Interface changes in a minibinder against an Algimonas DUF952 domain-containing protein

Target, the DUF952 protein or possibly one domain of it: MSEITPTATTVYKILTPDEWDKVCGEGETRGSPLDRADGFIHFSTPAQLSDTLSKHFTGAGPLVLAEIPLSQLSEQDVRWEAARQGDLFPHLYGILRRDSISQHWPLHADDRGVYVLPETMSQT

Starting minibinder, 91 residues: QINLKKIVKKNFGVDYKEVFKKIKEEYEKGEFKSQFRVSDNVIVAAAINPEKEKSPLPLALIPRKKGKGAVYQQFRLTGTKEEIFEFLENQ

Here is the predicted structure of the unmutated complex.
């Protein structure tokens, strides 16, 4: 009937290395090709990351995980919207600035093809 | 099992009855939106699919003001519309 996640203060963006390089070089991003086609940047909560990685990034090679404190985003630009199966995902209708990213890490898949999340992610 | 009344007050500083009232009002309008203001400081995001016999109602409580206390918390309630609202009303 009911499930609850821990409280959290951050949302996350998964980027390819090329996308990360552009964010650093240009100071901002309008998102991946998918984000731009959808009209908003897709974020994940901490609890959503493993599922997002397994469903959408299997076999993608090295990635970058970017951490964004919710406090760094304009409340009017962030909408929590249902995706398949009705779960709410944070969507940014706007530009993600490099200055809004508090931490970042390389992500590499282990021997089983599963990405290992960093232990230094902000947890509540 | 989940004590939404306690969680909502403790983590977000609003009366749970205000949250429930707003969820019910938005649903009954027939124009249910995924996100609505409950108080000056709190937004609820919620999604109900009224056309499904059983559907999840994901909830997120999100502070509106920026700052170090800007926390969010998600809940997922699953059941018929009637079961979910009965649960919410009886908190």
């Amino acid at each position: 009937m009911s499930e609850i996640t821990p409280t959290a203060t951050t949302v996350y963006k998964i980027l390819t290395p090329d996308e990360w390089d552009k964010v650093c070089g240009e100071g901002e991003t309008r998102g991946s090709p998918l984000d731009r086609a959808d009209g908003f940047i897709h974020f994940s909560t901490p609890a959503q990351l493993s599922d997002t990685l397994s469903k959408h990034f299997t076999g993608a090679g090295p990635l970058v995980l970017a951490e964004i404190p919710l406090s760094q985003l304009s409340e009017q630009d962030v909408r929590w919207e249902a995706a398949r199966q009705g779960d709410l995902f944070p969507h940014l209708y706007g530009i993600l600035r490099r200055d809004s990213i508090s931490q970042h890490w390389p992500l590499h898949a282990d021997d089983r093809g599963v990405y290992v999340l960093p232990e230094t992610m902000s947890q509540t | 099992q989940i004590n939404l009344k306690k969680i909502v007050k403790k983590n977000f500083g609003v009366d749970y009855k205000e949250v429930f009232k707003k969820i019910k009002e938005e649903y009954e309008k027939g124009e249910f939106k995924s996100q609505f203001r409950v108080s000056d400081n709190v937004i609820v995001a919620a999604a109900i699919n009224p056309e499904k016999e059983k559907s999840p109602l994901p909830l997120a409580l999100i502070p509106r003001k920026k700052g170090k206390g800007a926390v969010y918390q998600q809940f997922r309630l699953t059941g018929t519309k009637e079961e979910i609202f009965e649960f919410l009303e009886n908190q």

The site comprised the target's N-terminal stretch, M1 to V11, and an adjoining surface that included T45, L70, E75, W80 and G86 to L88. The binder's fourth strand, Q73 to T78, paired with the target's N-terminal strand, while its third strand lay against target W80 and L88. The loop between these binder strands carried R64 and Y72.

All structures and outcomes below reflect a computational model's view of the interface, and none was measured in a laboratory. Each round made one or more swaps in the incumbent, the best binder design so far, and was judged against it.

Round 1. R64Y left predicted binding essentially unchanged. In the binder's loop, arginine had formed a salt bridge with target E75. Tyrosine gave up that charge pair but stayed against E75 and also reached target V78. The salt bridge therefore seemed replaceable, perhaps because the ring supplied compensating contact. The starting design remained the incumbent.

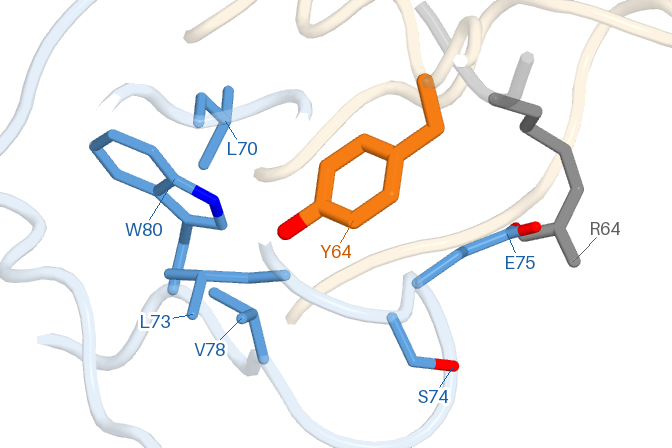
R64Y near target E75, V78 and W80, with the old side chain in gray, the new one in orange and target residues in blue. Here and below, any dashes link polar atoms that lie close in one sampled model; the text counts only contacts that most of the models share.

Round 2. A60S, I62V and V71G together were strongly disfavored by the calculation. On the third strand, I62 had rested on target W80 and A60 had grazed W80 and L88, while V71 in the loop had touched target T9. The variant could not be placed reliably. Shortening two nonpolar side chains may have removed support, but no single swap could be blamed.

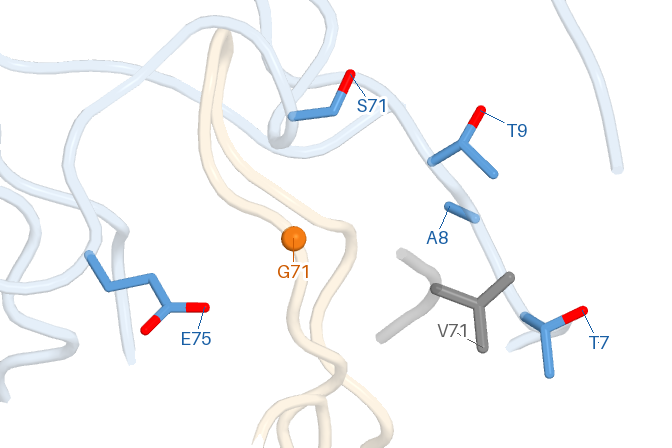
V71G, overlaid on the incumbent's pose, near target T7, A8 and T9.

Round 3. With A47Y, R64D and E83Y, predicted affinity was much lower, and no dependable complex emerged. Aspartate at binder position 64 would face target E75 with a like charge, and tyrosine at 47, on the second strand, might crowd target A82, G86 and L88. Either was a plausible cause. Binder E83, in the third helix, had made no persistent contact.

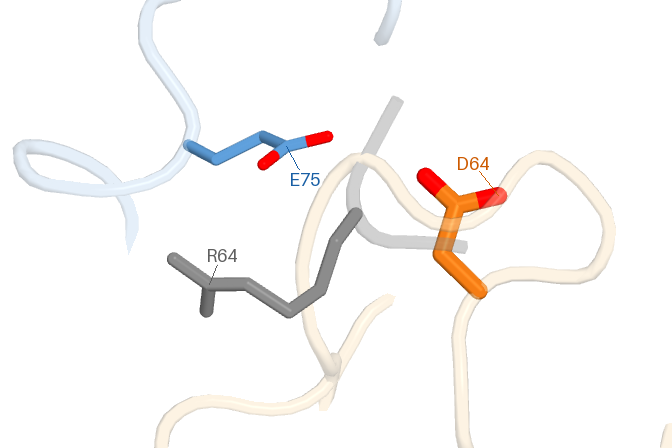
R64D beside target E75, with the variant superimposed on the incumbent's pose.

Round 4. The swaps S34G, Q35M and Y72F were predicted to impair binding severely. Binder Q35, on the first strand, had hydrogen-bonded to the backbone of target V78 and W80, and binder Y72 to that of target T10. Neither new side chain could form those bonds, and glycine might have loosened the strand. With the variant's placement uncertain, these effects could not be separated.

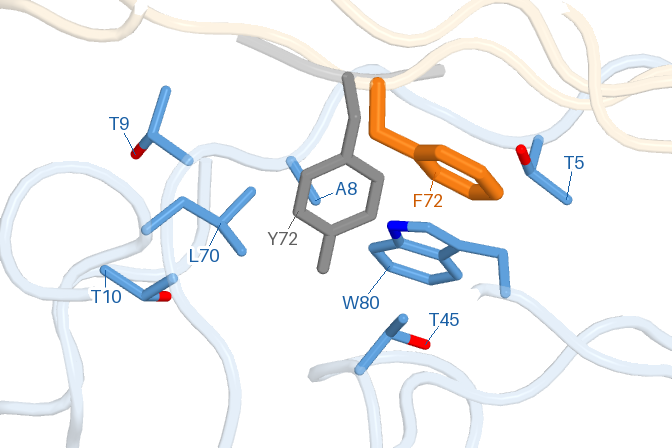
Y72F among target A8, T10, T45, L70 and W80.

Round 5. A variant carrying P63N, Q73E and F75N was expected to be a far weaker binder, and its position on the target was unresolved. Binder Q73 and F75 had both covered target I4, with Q73 also bonding to the backbone of target T5. Losing a hydrogen-bond donor and an aromatic ring may have undermined the strand pairing. Binder P63 lacked a lasting contact, though it might have shaped the third strand.

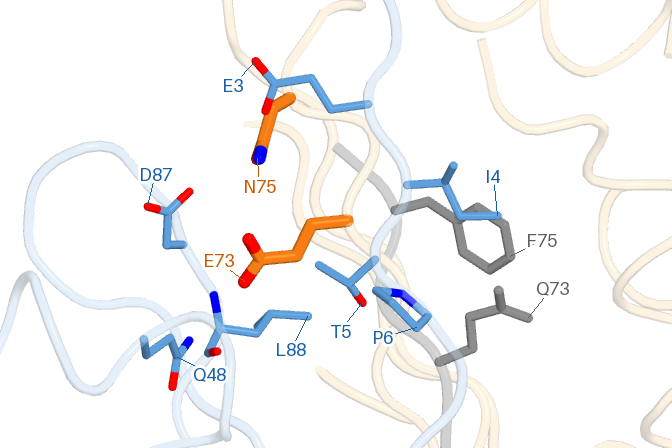
Q73E and F75N, laid onto the incumbent's pose, near target E3, I4 and T5.

Round 6. R76D alone made predicted binding much weaker. This fourth-strand arginine had paired its backbone with target E3 and formed a salt bridge with target D87. No reliable arrangement was found for the variant. Aspartate would put a negative charge near two acidic target residues, so attraction had probably given way to repulsion.

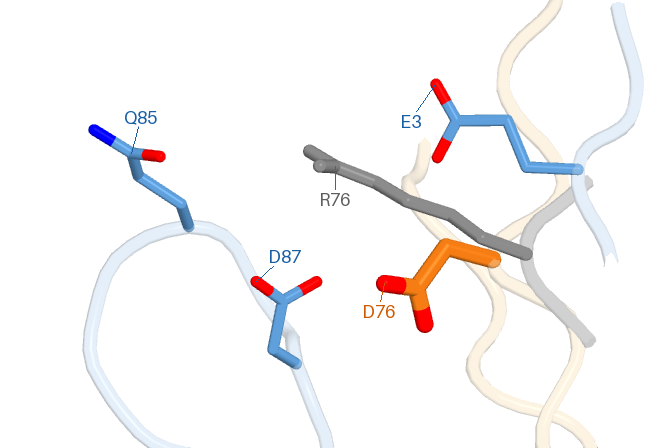
R76D, overlaid on the incumbent's pose, with target E3, Q85 and D87.

Round 7. Q74Y was heavily disfavored by the calculation. Binder Q74 had linked two parts of the site, its backbone pairing with target T5 while its side chain touched target W80 and bonded to the backbone of target L88. The variant had no well-defined binding mode. A bulky, rigid tyrosine was probably unable to fit the same space or reproduce the amide's bond.

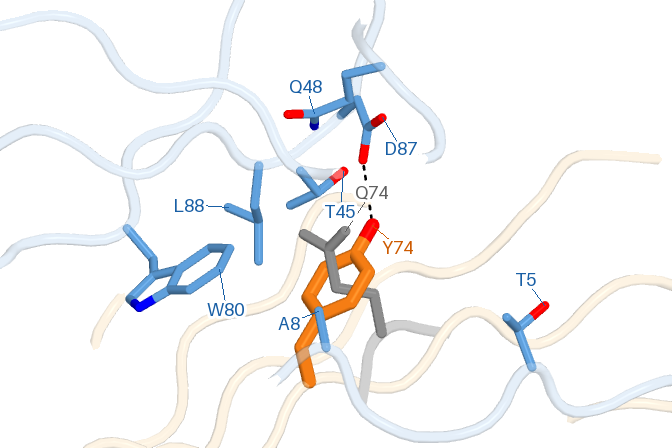
Q74Y surrounded by target T5, Q48, W80 and L88.

Round 8. A60S, R64F and V71G were predicted to improve binding, and all were carried forward. F64 lay against target E75 without a salt bridge, and S60 remained marginal to target W80 and L88. G71 only brushed the target, and binder Y72 lost its contact with target T9. These contacts did not explain the gain. Since A60S and V71G had also appeared in round 2, the difference lay in adding R64F, retaining I62, or both.

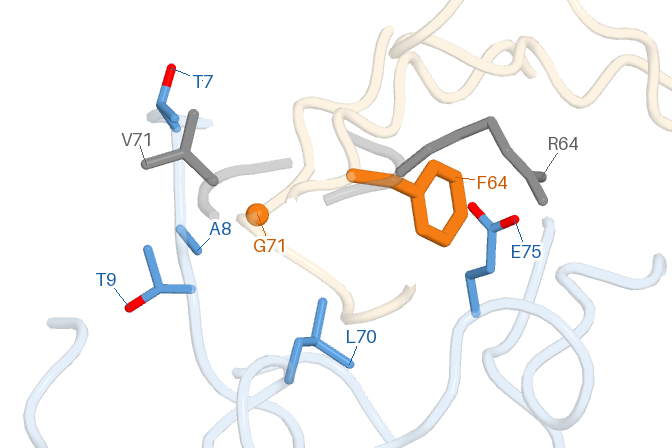
V71G and R64F with target A8, T9, L70 and E75.

Round 9. With I62V by itself, predicted affinity was sharply lower. Valine, one carbon smaller, scarcely reached target W80, and a salt bridge between binder R37 and target E75 also disappeared. In this background, the longer side chain apparently helped seat the third strand on the tryptophan, which may also have mattered in round 2.

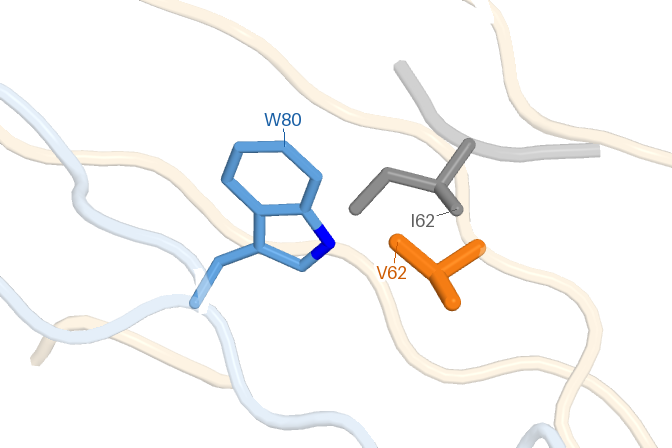
I62V next to target W80.

Round 10. Combining K33E, A46M and I62V gave much weaker predicted binding and no trustworthy placement. Binder K33, on the first strand, had contacted target A82, while A46, on the second, had only skimmed target L88. I62V had been damaging alone in the same incumbent, so the result said little about the charge reversal or the methionine.

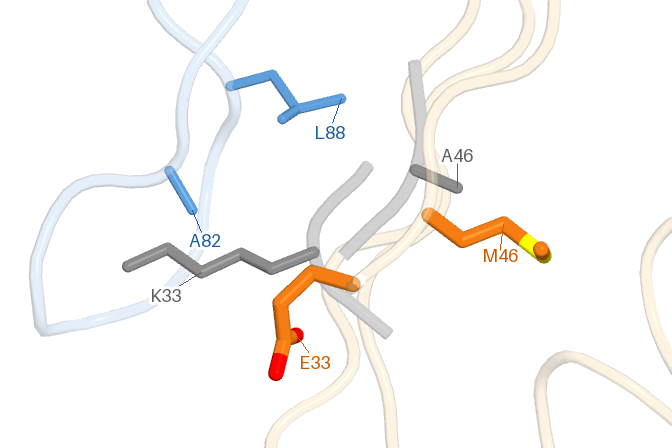
K33E and A46M, superimposed on the incumbent's pose, near target A82 and L88.

Round 11. P58N was favored by the calculation and entered the incumbent. On the third strand, proline had leaned on target D87 and L88. Asparagine kept the L88 contact and hydrogen-bonded to the backbone of target G86, while binder S60 settled against target W80. An amide suits the accessible backbone of a glycine, and the new bond plausibly drew the strand closer.

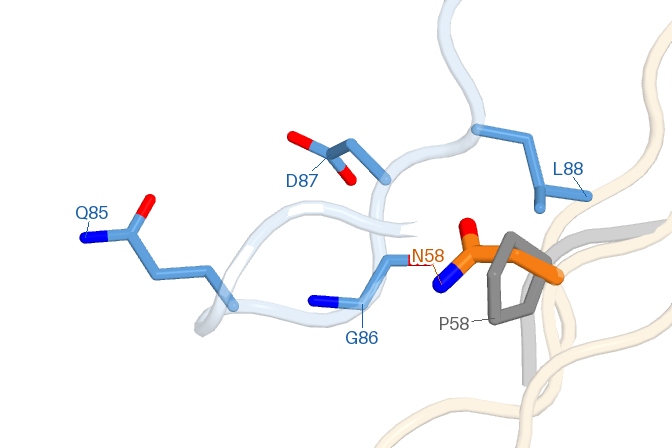
P58N alongside target G86, D87 and L88.

Round 12. Predicted affinity was higher with A46M, I62V and Y72F, and this variant became the incumbent. F72 kept the backbone pairing with target A8 and the contacts with target T45, L70 and W80, but lost those with T10 and V11. M46 only grazed target L88, so the source of the gain was unclear. V62 now reached target W80, unlike in round 9. The cost of valine evidently depended on its surroundings, perhaps on N58 or F72.

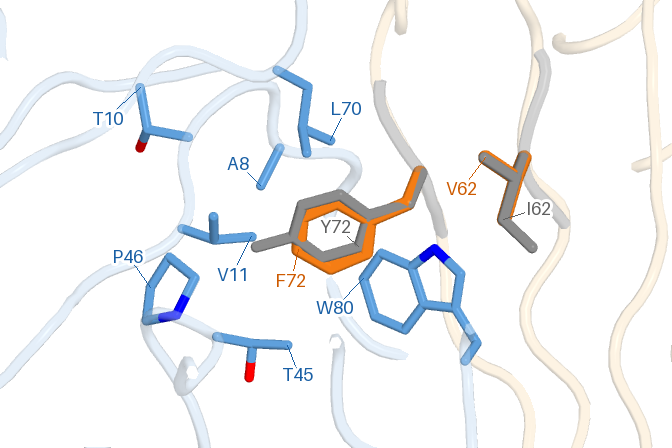
Y72F and I62V with target A8, T45, L70 and W80.

Round 13. L59F, F75A and R76D were predicted to impair binding greatly. A75 no longer held target I4, and D76 lost both target E3 and D87, touching target M1 instead. Binder I2, Q73 and L77 also shed contacts with the target's N-terminal stretch, whereas position 59 stayed peripheral to target L88. The pattern suggested that the strand pairing had slipped, consistent with the harm from R76D alone.

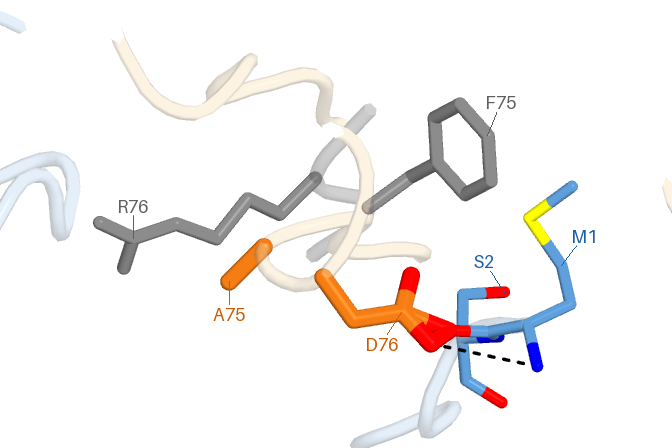
R76D and F75A near target M1 and S2, with the old binder laid onto the new pose.

Round 14. The Q74P variant was expected to be a much weaker binder, and it could not be positioned with confidence. Proline lacks the backbone NH used in strand pairing and tends to distort a strand. It probably disrupted the pairing with target T5, besides removing the amide that had bonded to the backbone of target L88.

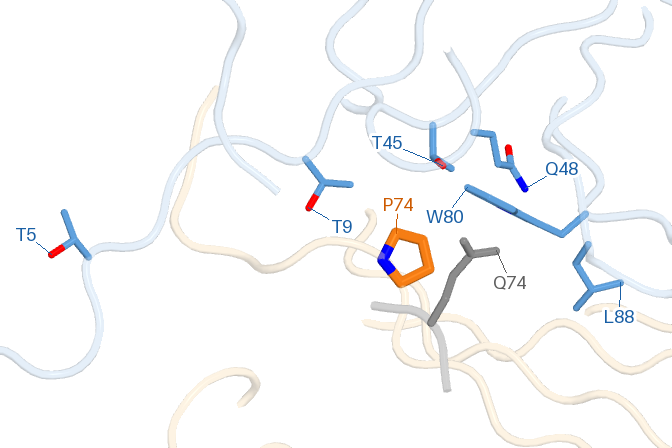
Q74P with target T5, Q48, W80 and L88.

Round 15. F64W, K68I and R76Y were strongly disfavored by the calculation. In the loop, W64 still met target E75, but I68 lost the lysine's contact with target S71 and hydrogen bond to target S74. Y76 preserved the backbone pairing with target E3 and touched D87 without a salt bridge. Binder P56 gained contacts with target G86 to L88, while binder K33 left target A82, and binder A45 and A47 left target L88. The lost polar interactions were a likely cause, although none was isolated.

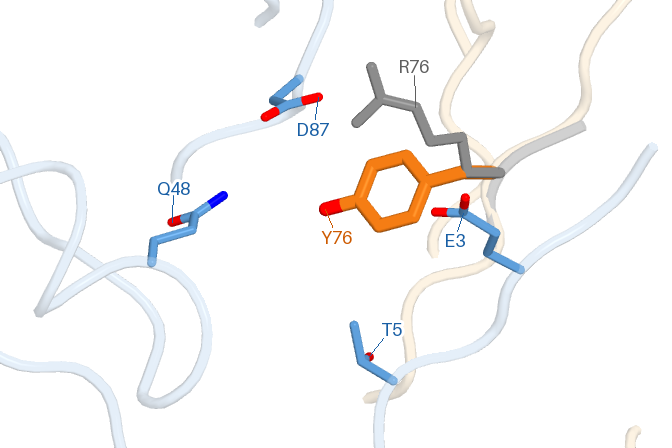
R76Y near target E3, T5, Q48 and D87.

Round 16. After I7L, S60N and F72E, predicted binding was far weaker, with no credible complex. Binder I7, in the first helix, had touched target I4, and S60 had adjoined target W80. F72E seemed the most disruptive swap, because it would put a charge where a ring had nestled among target A8, T45, L70 and W80. The other swaps may have contributed.

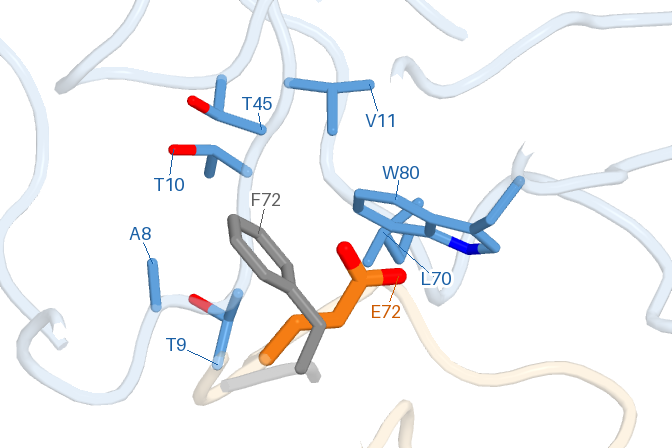
F72E, overlaid on the incumbent's pose, among target A8, T45, L70 and W80.

Round 17. A45F led to much lower predicted affinity. The methyl group of this second-strand alanine had already been in contact with target W80 and L88, so a phenyl ring probably had no room. Crowding remained an inference, since the variant's placement was unreliable.

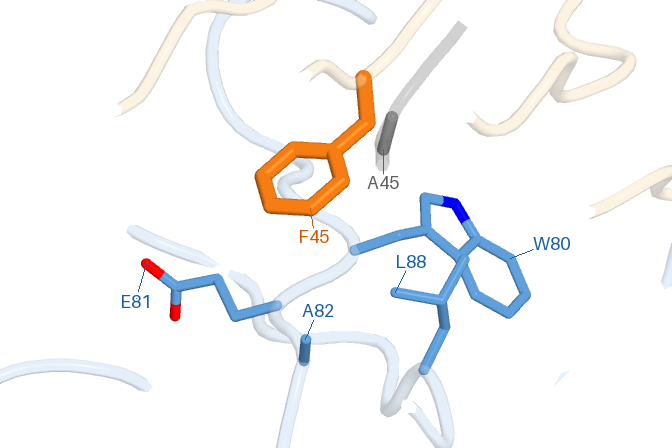
A45F beside target W80, A82 and L88.

The best design overall came from round 12 and carried A46M, P58N, A60S, I62V, R64F, V71G and Y72F. Its interface was modelled with confidence, and its predicted binding was far stronger than that of the starting design.

Final sequence: QINLKKIVKKNFGVDYKEVFKKIKEEYEKGEFKSQFRVSDNVIVAMAINPEKEKSPLNLSLVPFKKGKGAGFQQFRLTGTKEEIFEFLENQ

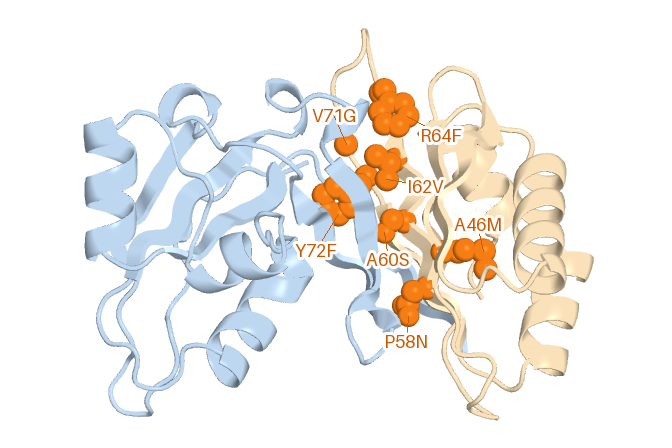
The whole final complex, with the target in pale blue, the binder in pale orange and the side chains that differ from the start as orange spheres.

Against this target, the predictions favored a binder strand paired with the target's N-terminal strand through the backbones of Q74, R76 and T78. Single swaps gave the clearest support for glutamine at 74, whose amide reached the backbone of target L88, and for arginine at 76, opposite target D87. Binder Q73 and F75 covered target I4, and Q35 and K68 added hydrogen bonds, although these positions were changed only in combinations.

Around target W80 and L88, the calculation preferred compact side chains: alanine at binder position 45 and a hydrogen-bonding asparagine at 58, accompanied by serine at 60. Position 62 called for a nonpolar side chain that reached target W80, which valine did only in the later background. The favored loop had an aromatic ring at 72 against target L70 and W80, glycine at 71 and phenylalanine at 64, where a salt bridge was dispensable.

The predictions argued against aspartate at binder position 76, proline or tyrosine at 74, and a bulky ring at 45. Less directly, they also discouraged acidic residues at 64 and 72 and the removal of nonpolar cover from target I4.